Q: The target is a dinitrogenase iron-molybdenum cofactor biosynthesis domain-containing protein from Pseudomonadota.

Target sequence: MRIAVASQNFRTVTPHAGKTRRFLIFEVATGAPAREAGRLDLPKELSIHEFRGEGPHPLDEVEAVIAGSAGEGFVRRMAARGIRAVATAETDPAEAAAALAAGRLRPAAPHDHDDEDGCCH

Starting nanobody: EVQLVESGGGLVKPGGSLRLSCAASGFTVSRVMMFWFRQAPGKEREFVSAINKRGETDYADSVKGRFTISRDNAKNSLYLQMNSLRAEDTAVYYCVTLLREGLDYKFYWGQGTLVTVSS

The predicted pose of the binder on its target:
Amino acid sequence: MRIAVASQNFRTVTPHAGKTRRFLIFEVATGAPAREAGRLDLPKELSIHEFRGEGPHPLDEVEAVIAGSAGEGFVRRMAARGIRAVATAETDPAEAAAALAAGRLRPAAPHDHDDEDGCCH
Amino acid sequence: EVQLVESGGGLVKPGGSLRLSCAASGFTVSRVMMFWFRQAPGKEREFVSAINKRGETDYADSVKGRFTISRDNAKNSLYLQMNSLRAEDTAVYYCVTLLREGLDYKFYWGQGTLVTVSS
């Protein structure tokens, strides 16, 4: 099972999956720890934000994409490609990938927009 | 050693045709995703066309119906047939692939071949 984890610094899970062009690619076999299989740094023209086509894309070889948050538009664009987009509170990319493959990754709360009338909390 | 060598660029008149070739070595074109990109002088680089290992293709809207991507597995080569050329098609055209080397998924770019469409 191949899983992409959005990671701008290649060390931690990045929020805002639609804006990032950098992904850690993991191979996860049933009952095994996630193995880092690669790092993908997409050219701007192939970022999910910029790419408007439904034809072939480098991310098409993964079954899922994990990020710290995922807007509704990003989720729809991934679903149109047959890719499950998952938001998580987990910050370690390998732990997130392993947990997803085991069916135990806790989804993050849905990402709230920036609230211009936002209250101090 | 991975190499991508484009050829077939040149000067053509509007309405003309040109066939670009990309000879690949160090990998098998039928097993990877292959791309054509282009960059006109003073403009940002843009996607032109792609083909994946299953033979599925895509094109930028600006070239649909005029350009055709294809490959020849026996010659390990990628092609772009360009018909009904227009002045806005003037650009350096790049053959591109995505390969895994160690832990990096790397994009390999050819040196480019210049296409000039002018009266």

All structures and outcomes here are computed, not measured, so real binding may differ.

With each chain numbered sequentially, what does Thr57Ile + Asp58Phe do in the binder's CDR2?

A: Predicted affinity falls sharply. In the starting binder, Asp58 hydrogen-bonds to the backbone of target Gly55, while Thr57 only grazes target Pro56. The variant cannot be placed reliably on the target. Phenylalanine's side chain cannot make that bond, which is one possible cause.

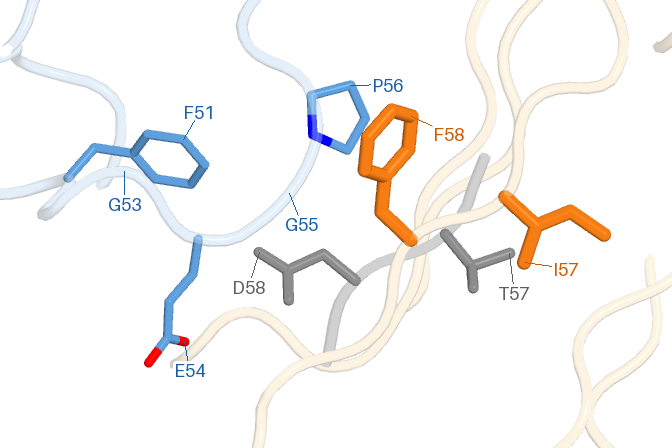
Thr57Ile + Asp58Phe near target Gly55 and Pro56, with old side chains gray, new ones orange and target residues blue. Here and below, any dashes link polar atoms that lie close in one sampled model; the text goes by what most predictions agree on, which may be fewer bonds.

Q: What about Asn52Gln, in the same loop?

A: Predicted affinity is much lower. Binder Asn52 rests against target Pro56, and with glutamine no dependable complex emerges. Both side chains are amides, so the extra length may be the difficulty.

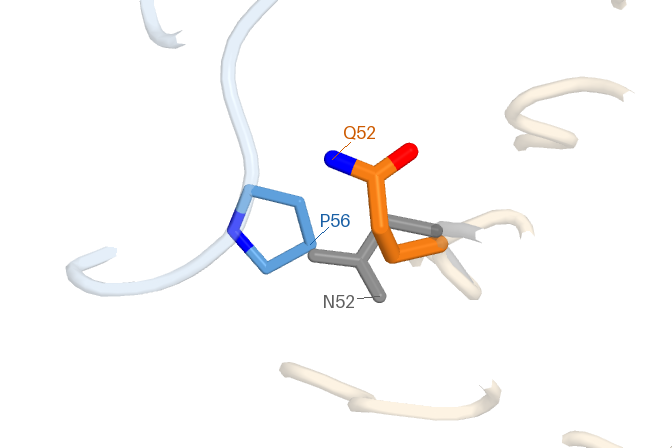
Asn52Gln beside target Pro56.

Q: How does Arg100Gln in CDR3 fare?

A: Predicted affinity rises, and this variant becomes the template, the design that further substitutions build on. Binder Arg100 hydrogen-bonds to the backbone of target Ala37 but sits near the target's positive Arg35. Neutral glutamine keeps the bond and presumably relieves the repulsion. Binder Leu103 also gains contact with target Glu36.

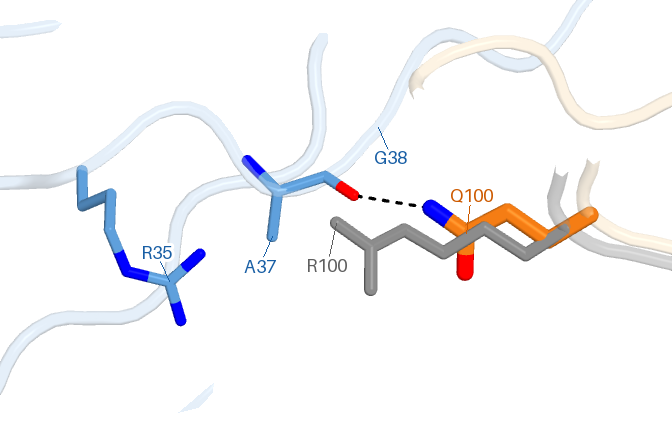
Arg100Gln with target Arg35, Ala37 and Gly38.

Q: And Asp104Tyr + Lys106Ile, further along CDR3?

A: The predicted effect is positive, so both join the template. Where binder Asp104 hardly reaches target Arg39, tyrosine lies against it and forms a hydrogen bond. Binder position 106 has no lasting target contact before or after. The tyrosine offers a tempting explanation, but the pair shares the credit.

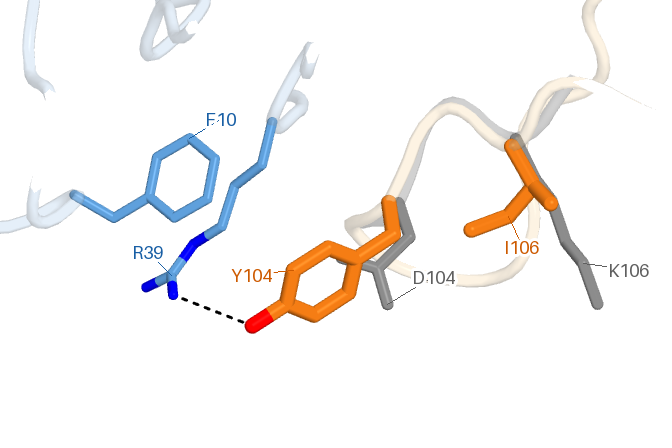
Asp104Tyr + Lys106Ile with target Phe10 and Arg39.

Q: What happens with Phe107Lys in CDR3?

A: Predicted affinity falls steeply. Binder Phe107 sits on a hydrophobic patch formed by target Leu42, Pro43 and Leu46. Lysine retains the proline contact and makes a salt bridge to target Asp41, which apparently cannot repay the loss of both leucines. Contacts shift elsewhere too, with binder Asp58 losing its hydrogen bond to target Gly55.

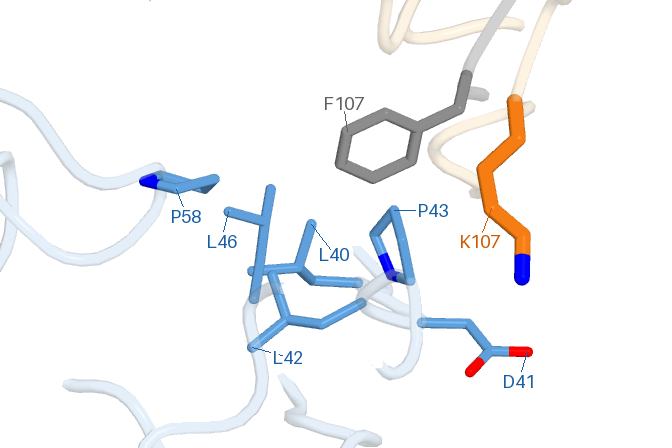
Phe107Lys among target Asp41, Leu42, Pro43 and Leu46.

Q: What does Asp58Leu + Leu103Thr do, across CDR2 and CDR3?

A: The predicted effect is strongly negative. In the template, Asp58 hydrogen-bonds to the backbone of target Glu54 and Gly55. Leucine trades those bonds for nonpolar contact with target Phe51, Gly55 and Pro56. Binder Thr103 keeps the backbone bond to target Arg39 but no longer touches Glu36. Either loss could matter.

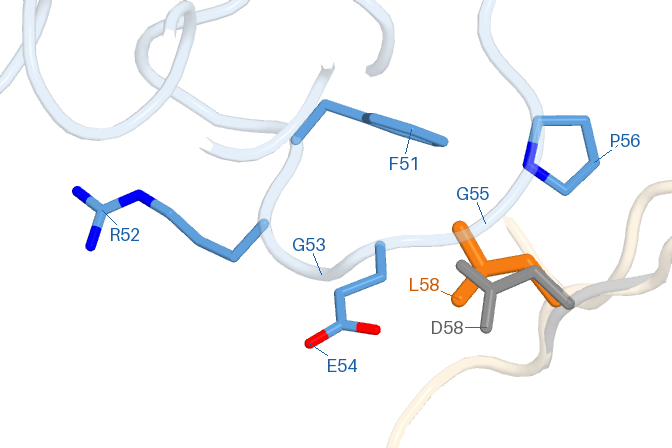
Asp58Leu against target Phe51, Glu54, Gly55 and Pro56.

Q: And Asp58Tyr + Leu103Gln at the same positions?

A: Predicted affinity is far lower, with no trustworthy model of the complex. A bulky ring may fit poorly where aspartate bonds to the target loop, although the polar substitution at binder position 103 could also contribute.

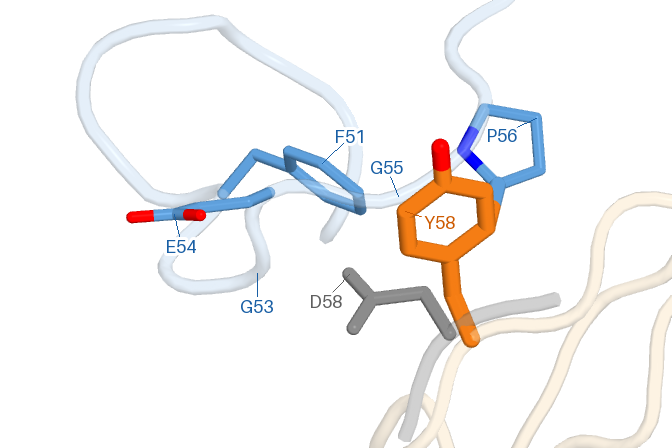
Asp58Tyr by the target loop from Gly53 to Pro56.

Q: How does Thr57Ile + Tyr104Asp compare with the template?

A: Predicted affinity is about the same, and the template stays. Binder position 57 still only brushes the target, while Asp104 gives up the tyrosine's hold on target Arg39. That contact may therefore be worth little, with Lys106Ile contributing to the earlier gain, or Ile57 may offset its loss.

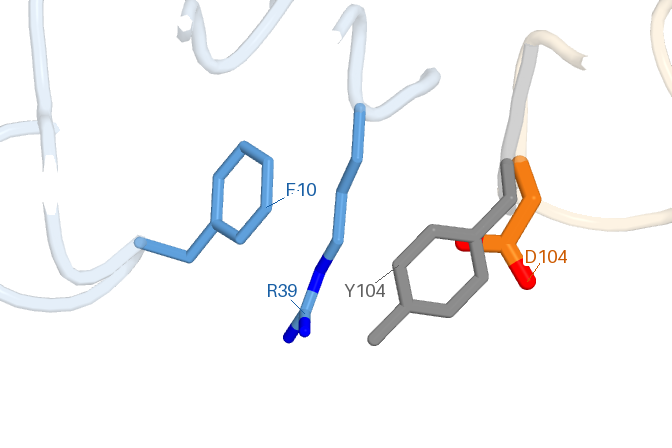
Tyr104Asp near target Phe10 and Arg39.

Q: What comes of Tyr104Lys + Tyr105Arg in CDR3?

A: There is a large fall in predicted affinity. Binder Tyr105 lies along the target strand at Gly38, Arg39 and Leu40 and hydrogen-bonds to target Arg2. Arginine keeps the backbone pairing and gains a salt bridge to target Glu61, but puts positive charge beside Arg2, probably at a cost. Binder Lys104 scarcely meets target Arg39, and binder Arg54 loses its own bridge to Glu61.

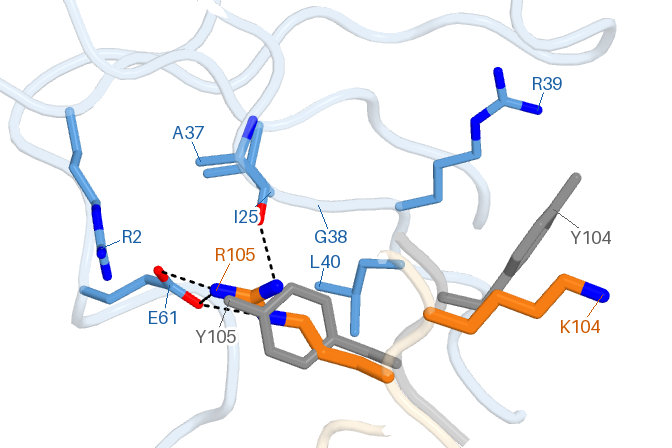
Tyr104Lys + Tyr105Arg with target Arg2, Arg39, Leu40 and Glu61.

Q: What about Lys53Ile + Tyr105Val?

A: Predicted affinity is much lower. Binder Val105 still contacts target Arg39 and Leu40 but loses Gly38 and the bond to Arg2, and binder Leu98 parts from target Leu40. In CDR2, Ile53 gives up only a faint contact with target Glu61. The missing tyrosine seems the likelier cause, though it is not isolated.

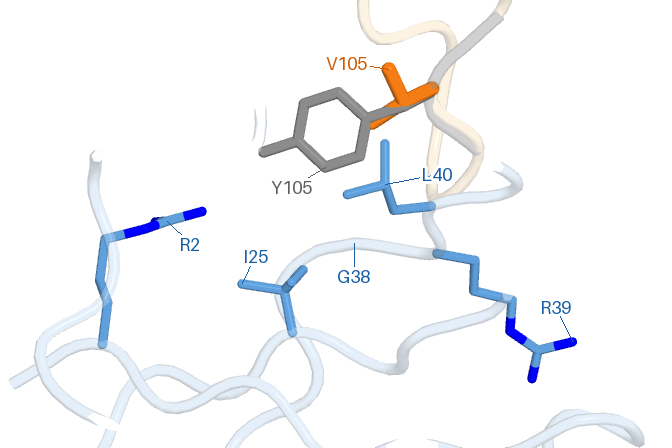
Tyr105Val with target Arg2, Gly38, Arg39 and Leu40.

Q: How does Leu103Asn + Phe107Ile turn out?

A: Its predicted effect is strongly negative, and the binder's placement becomes uncertain. Isoleucine is hydrophobic but may not span target Leu42, Pro43 and Leu46 as the ring does. Asparagine also replaces the leucine that leans on target Glu36, so the blame cannot be divided.

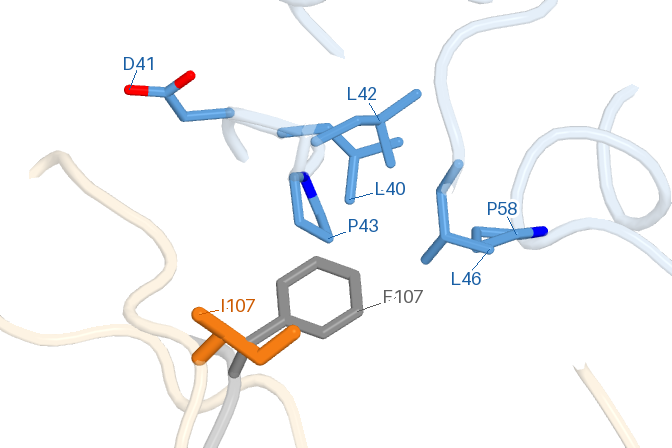
Phe107Ile beside target Leu42, Pro43 and Leu46.

Q: What does Tyr105Glu do alone?

A: Predicted affinity falls a long way, and no reliable binding arrangement is found. A negative charge might look suitable near target Arg2, but the result suggests it cannot replace an aromatic ring lying along the target strand.

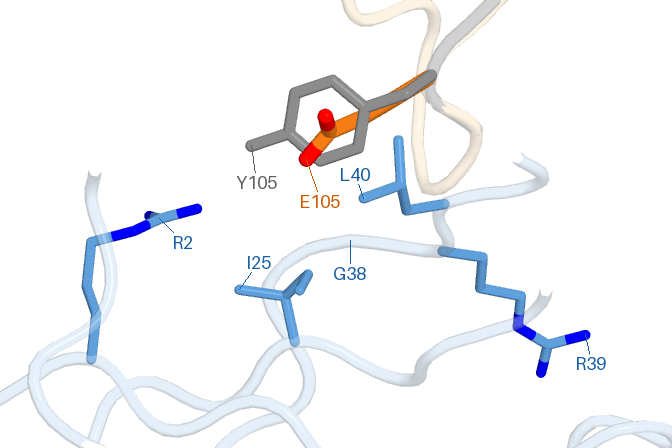
Tyr105Glu near target Arg2 and the strand from Gly38 to Leu40.

Q: And Asn52Arg + Leu103Ile?

A: Predicted affinity is far lower, without a credible complex to inspect. Like glutamine, arginine may be too long for the binder position beside target Pro56. The branching of isoleucine could also disturb how CDR3 meets target Glu36.

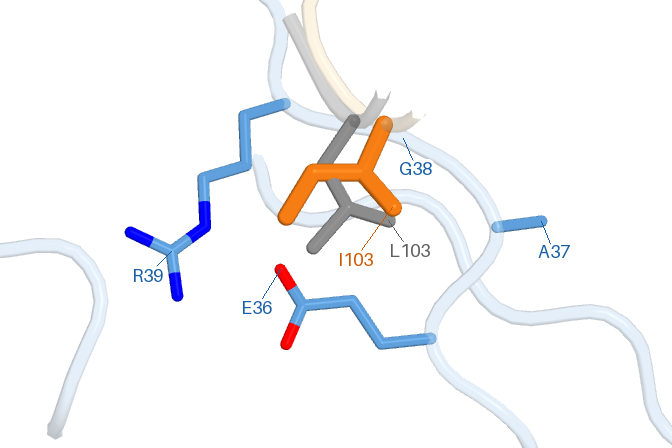
Leu103Ile along target Glu36 to Arg39.

Q: What is the effect of Leu103Glu + Phe107Arg?

A: The predicted effect is heavily negative. Two hydrophobic CDR3 side chains become charged, and their new contacts cannot be established. The result resembles Phe107Lys, consistent with the target's patch around Leu42 and Leu46 being a poor home for charge.

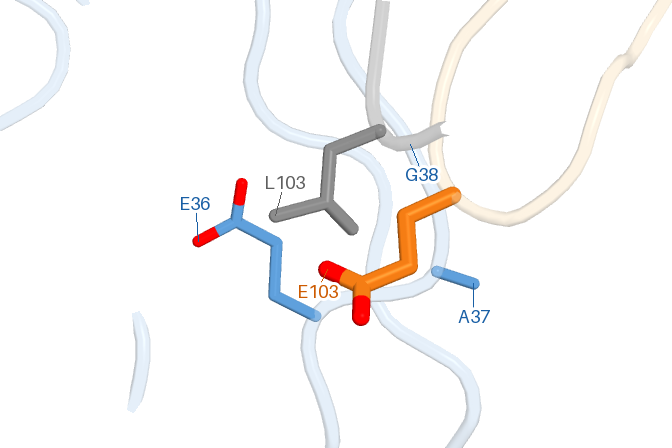
Leu103Glu next to target Glu36, Ala37 and Gly38.

Q: How about Asp58Asn in CDR2?

A: Predicted affinity is essentially unchanged, so the template keeps aspartate. Asparagine hydrogen-bonds to the backbone of target Glu54 and rests on Gly55 and Pro56, though it lacks the bond to Gly55. This suggests that a small hydrogen-bonding side chain matters more here than negative charge.

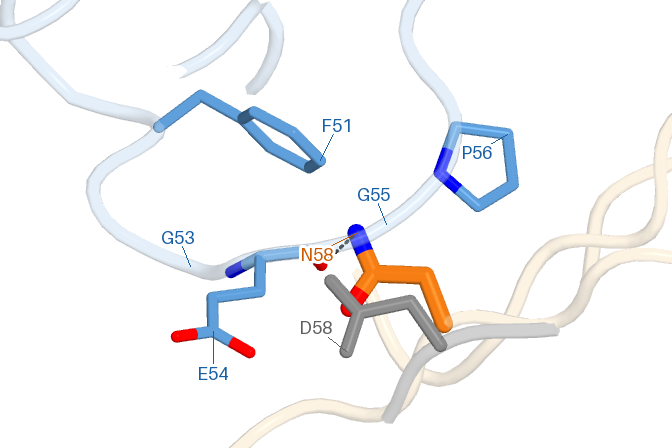
Asp58Asn with target Glu54, Gly55 and Pro56.

Q: What follows from Phe35Leu + Leu103Tyr, in CDR1 and CDR3?

A: Predicted affinity falls sharply. Binder Phe35 presses against target Leu46 and Pro58, whereas the smaller leucine only just reaches Leu46. Binder Tyr103 preserves the backbone bond to target Arg39 but loses contact with Glu36. New contacts elsewhere, including binder Phe107 with target Pro58, evidently do not compensate.

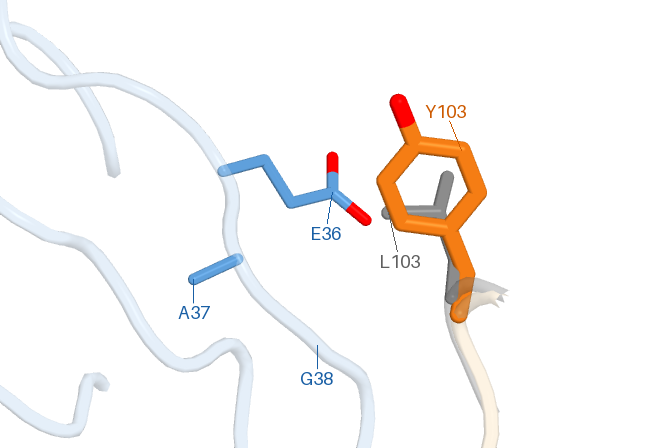
Leu103Tyr beside target Glu36, Ala37 and Gly38.

Q: What about Arg54Tyr + Thr57Phe in CDR2?

A: Predicted affinity is higher, and both substitutions enter the template. The local contacts do not explain it: binder position 54 loses its salt bridge to target Glu61, and Phe57 merely skims target Pro56. Binder framework residue Trp109 gains contact with target Pro43, so a small change in seating is possible.

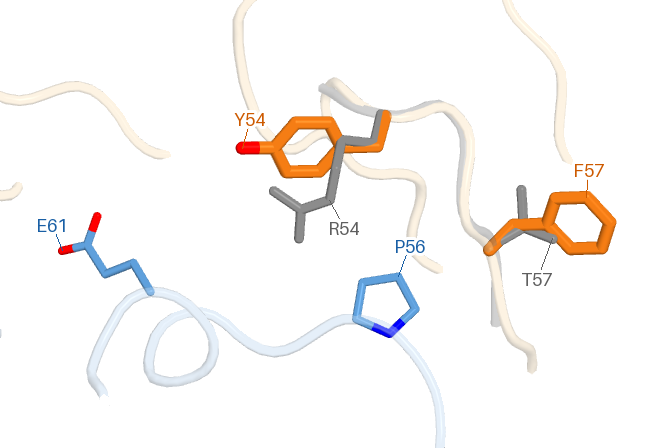
Arg54Tyr + Thr57Phe with target Pro56 and Glu61.

Q: How does Leu103Tyr fare by itself?

A: Predicted affinity is lower. In this template, Leu103 nestles against target Glu36 and Ala37. Tyrosine loses both contacts while keeping the backbone bond to target Arg39, so side-chain fit appears to count. The drop is milder than with Phe35Leu included, although the templates differ.

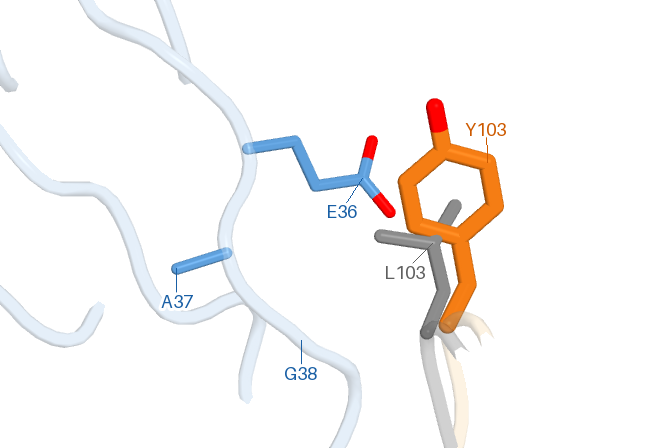
Leu103Tyr with target Glu36, Ala37 and Gly38.

Q: And Phe35Thr in CDR1?

A: The predicted effect is large and negative. Binder Phe35 reaches both target Leu46 and Pro58, while threonine makes no persistent target contact. The short, polar side chain probably leaves a gap over this hydrophobic surface.

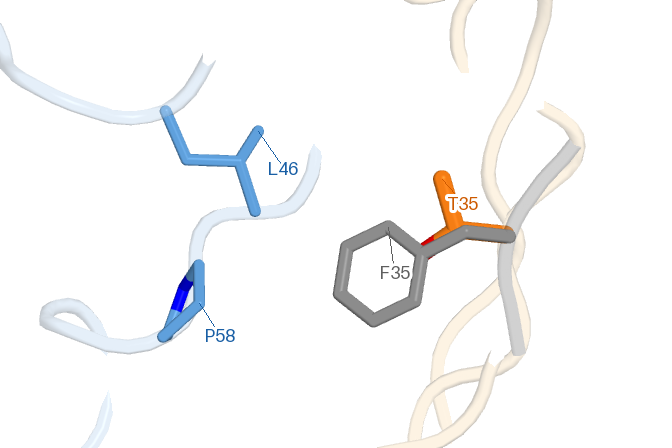
Phe35Thr facing target Leu46 and Pro58.

Q: Which design ranks highest overall?

A: It is the template carrying Arg54Tyr + Thr57Phe + Arg100Gln + Asp104Tyr + Lys106Ile, with predicted affinity far higher than the starting nanobody's.

Its sequence: EVQLVESGGGLVKPGGSLRLSCAASGFTVSRVMMFWFRQAPGKEREFVSAINKYGEFDYADSVKGRFTISRDNAKNSLYLQMNSLRAEDTAVYYCVTLLQEGLYYIFYWGQGTLVTVSS

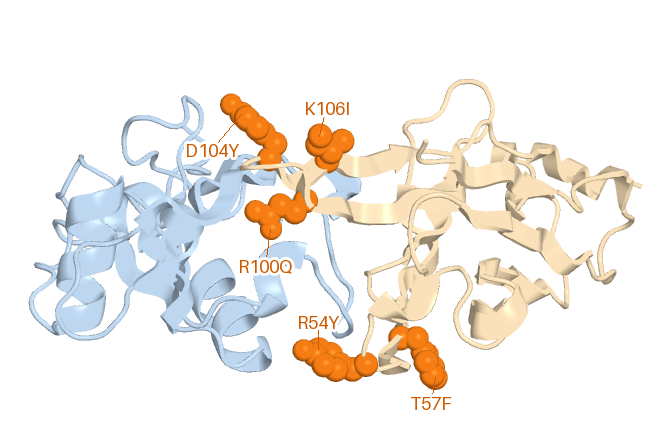
The whole final complex, with the target pale blue, the binder pale orange and side chains that differ from the start as orange spheres.

Q: What does this target want from a binder?

A: The predictions favor aromatic side chains at three binder positions: Phe35 against target Leu46 and Pro58, Phe107 over target Leu42, Pro43 and Leu46, and Tyr105 along the target strand, bonding to Arg2. Binder Leu103 and Tyr105 pair through their backbones with target Arg39, and leucine is preferred to tyrosine at 103.

At the target loop from Glu54 to Pro56, they favor compact polar binder residues: asparagine at 52, and aspartate or asparagine at 58. Near target Arg35, neutral glutamine suits binder position 100 better than arginine. The binder pairs Tyr104 with Ile106 and Tyr54 with Phe57 are favored too, with individual contributions unresolved.

The predictions argue against shrinking or charging the three aromatic anchors, lengthening residue 52, putting a bulky hydrophobic group at 58, or bringing positive charge close to target Arg2 or Arg35. A new salt bridge is not expected to make up for a lost anchor.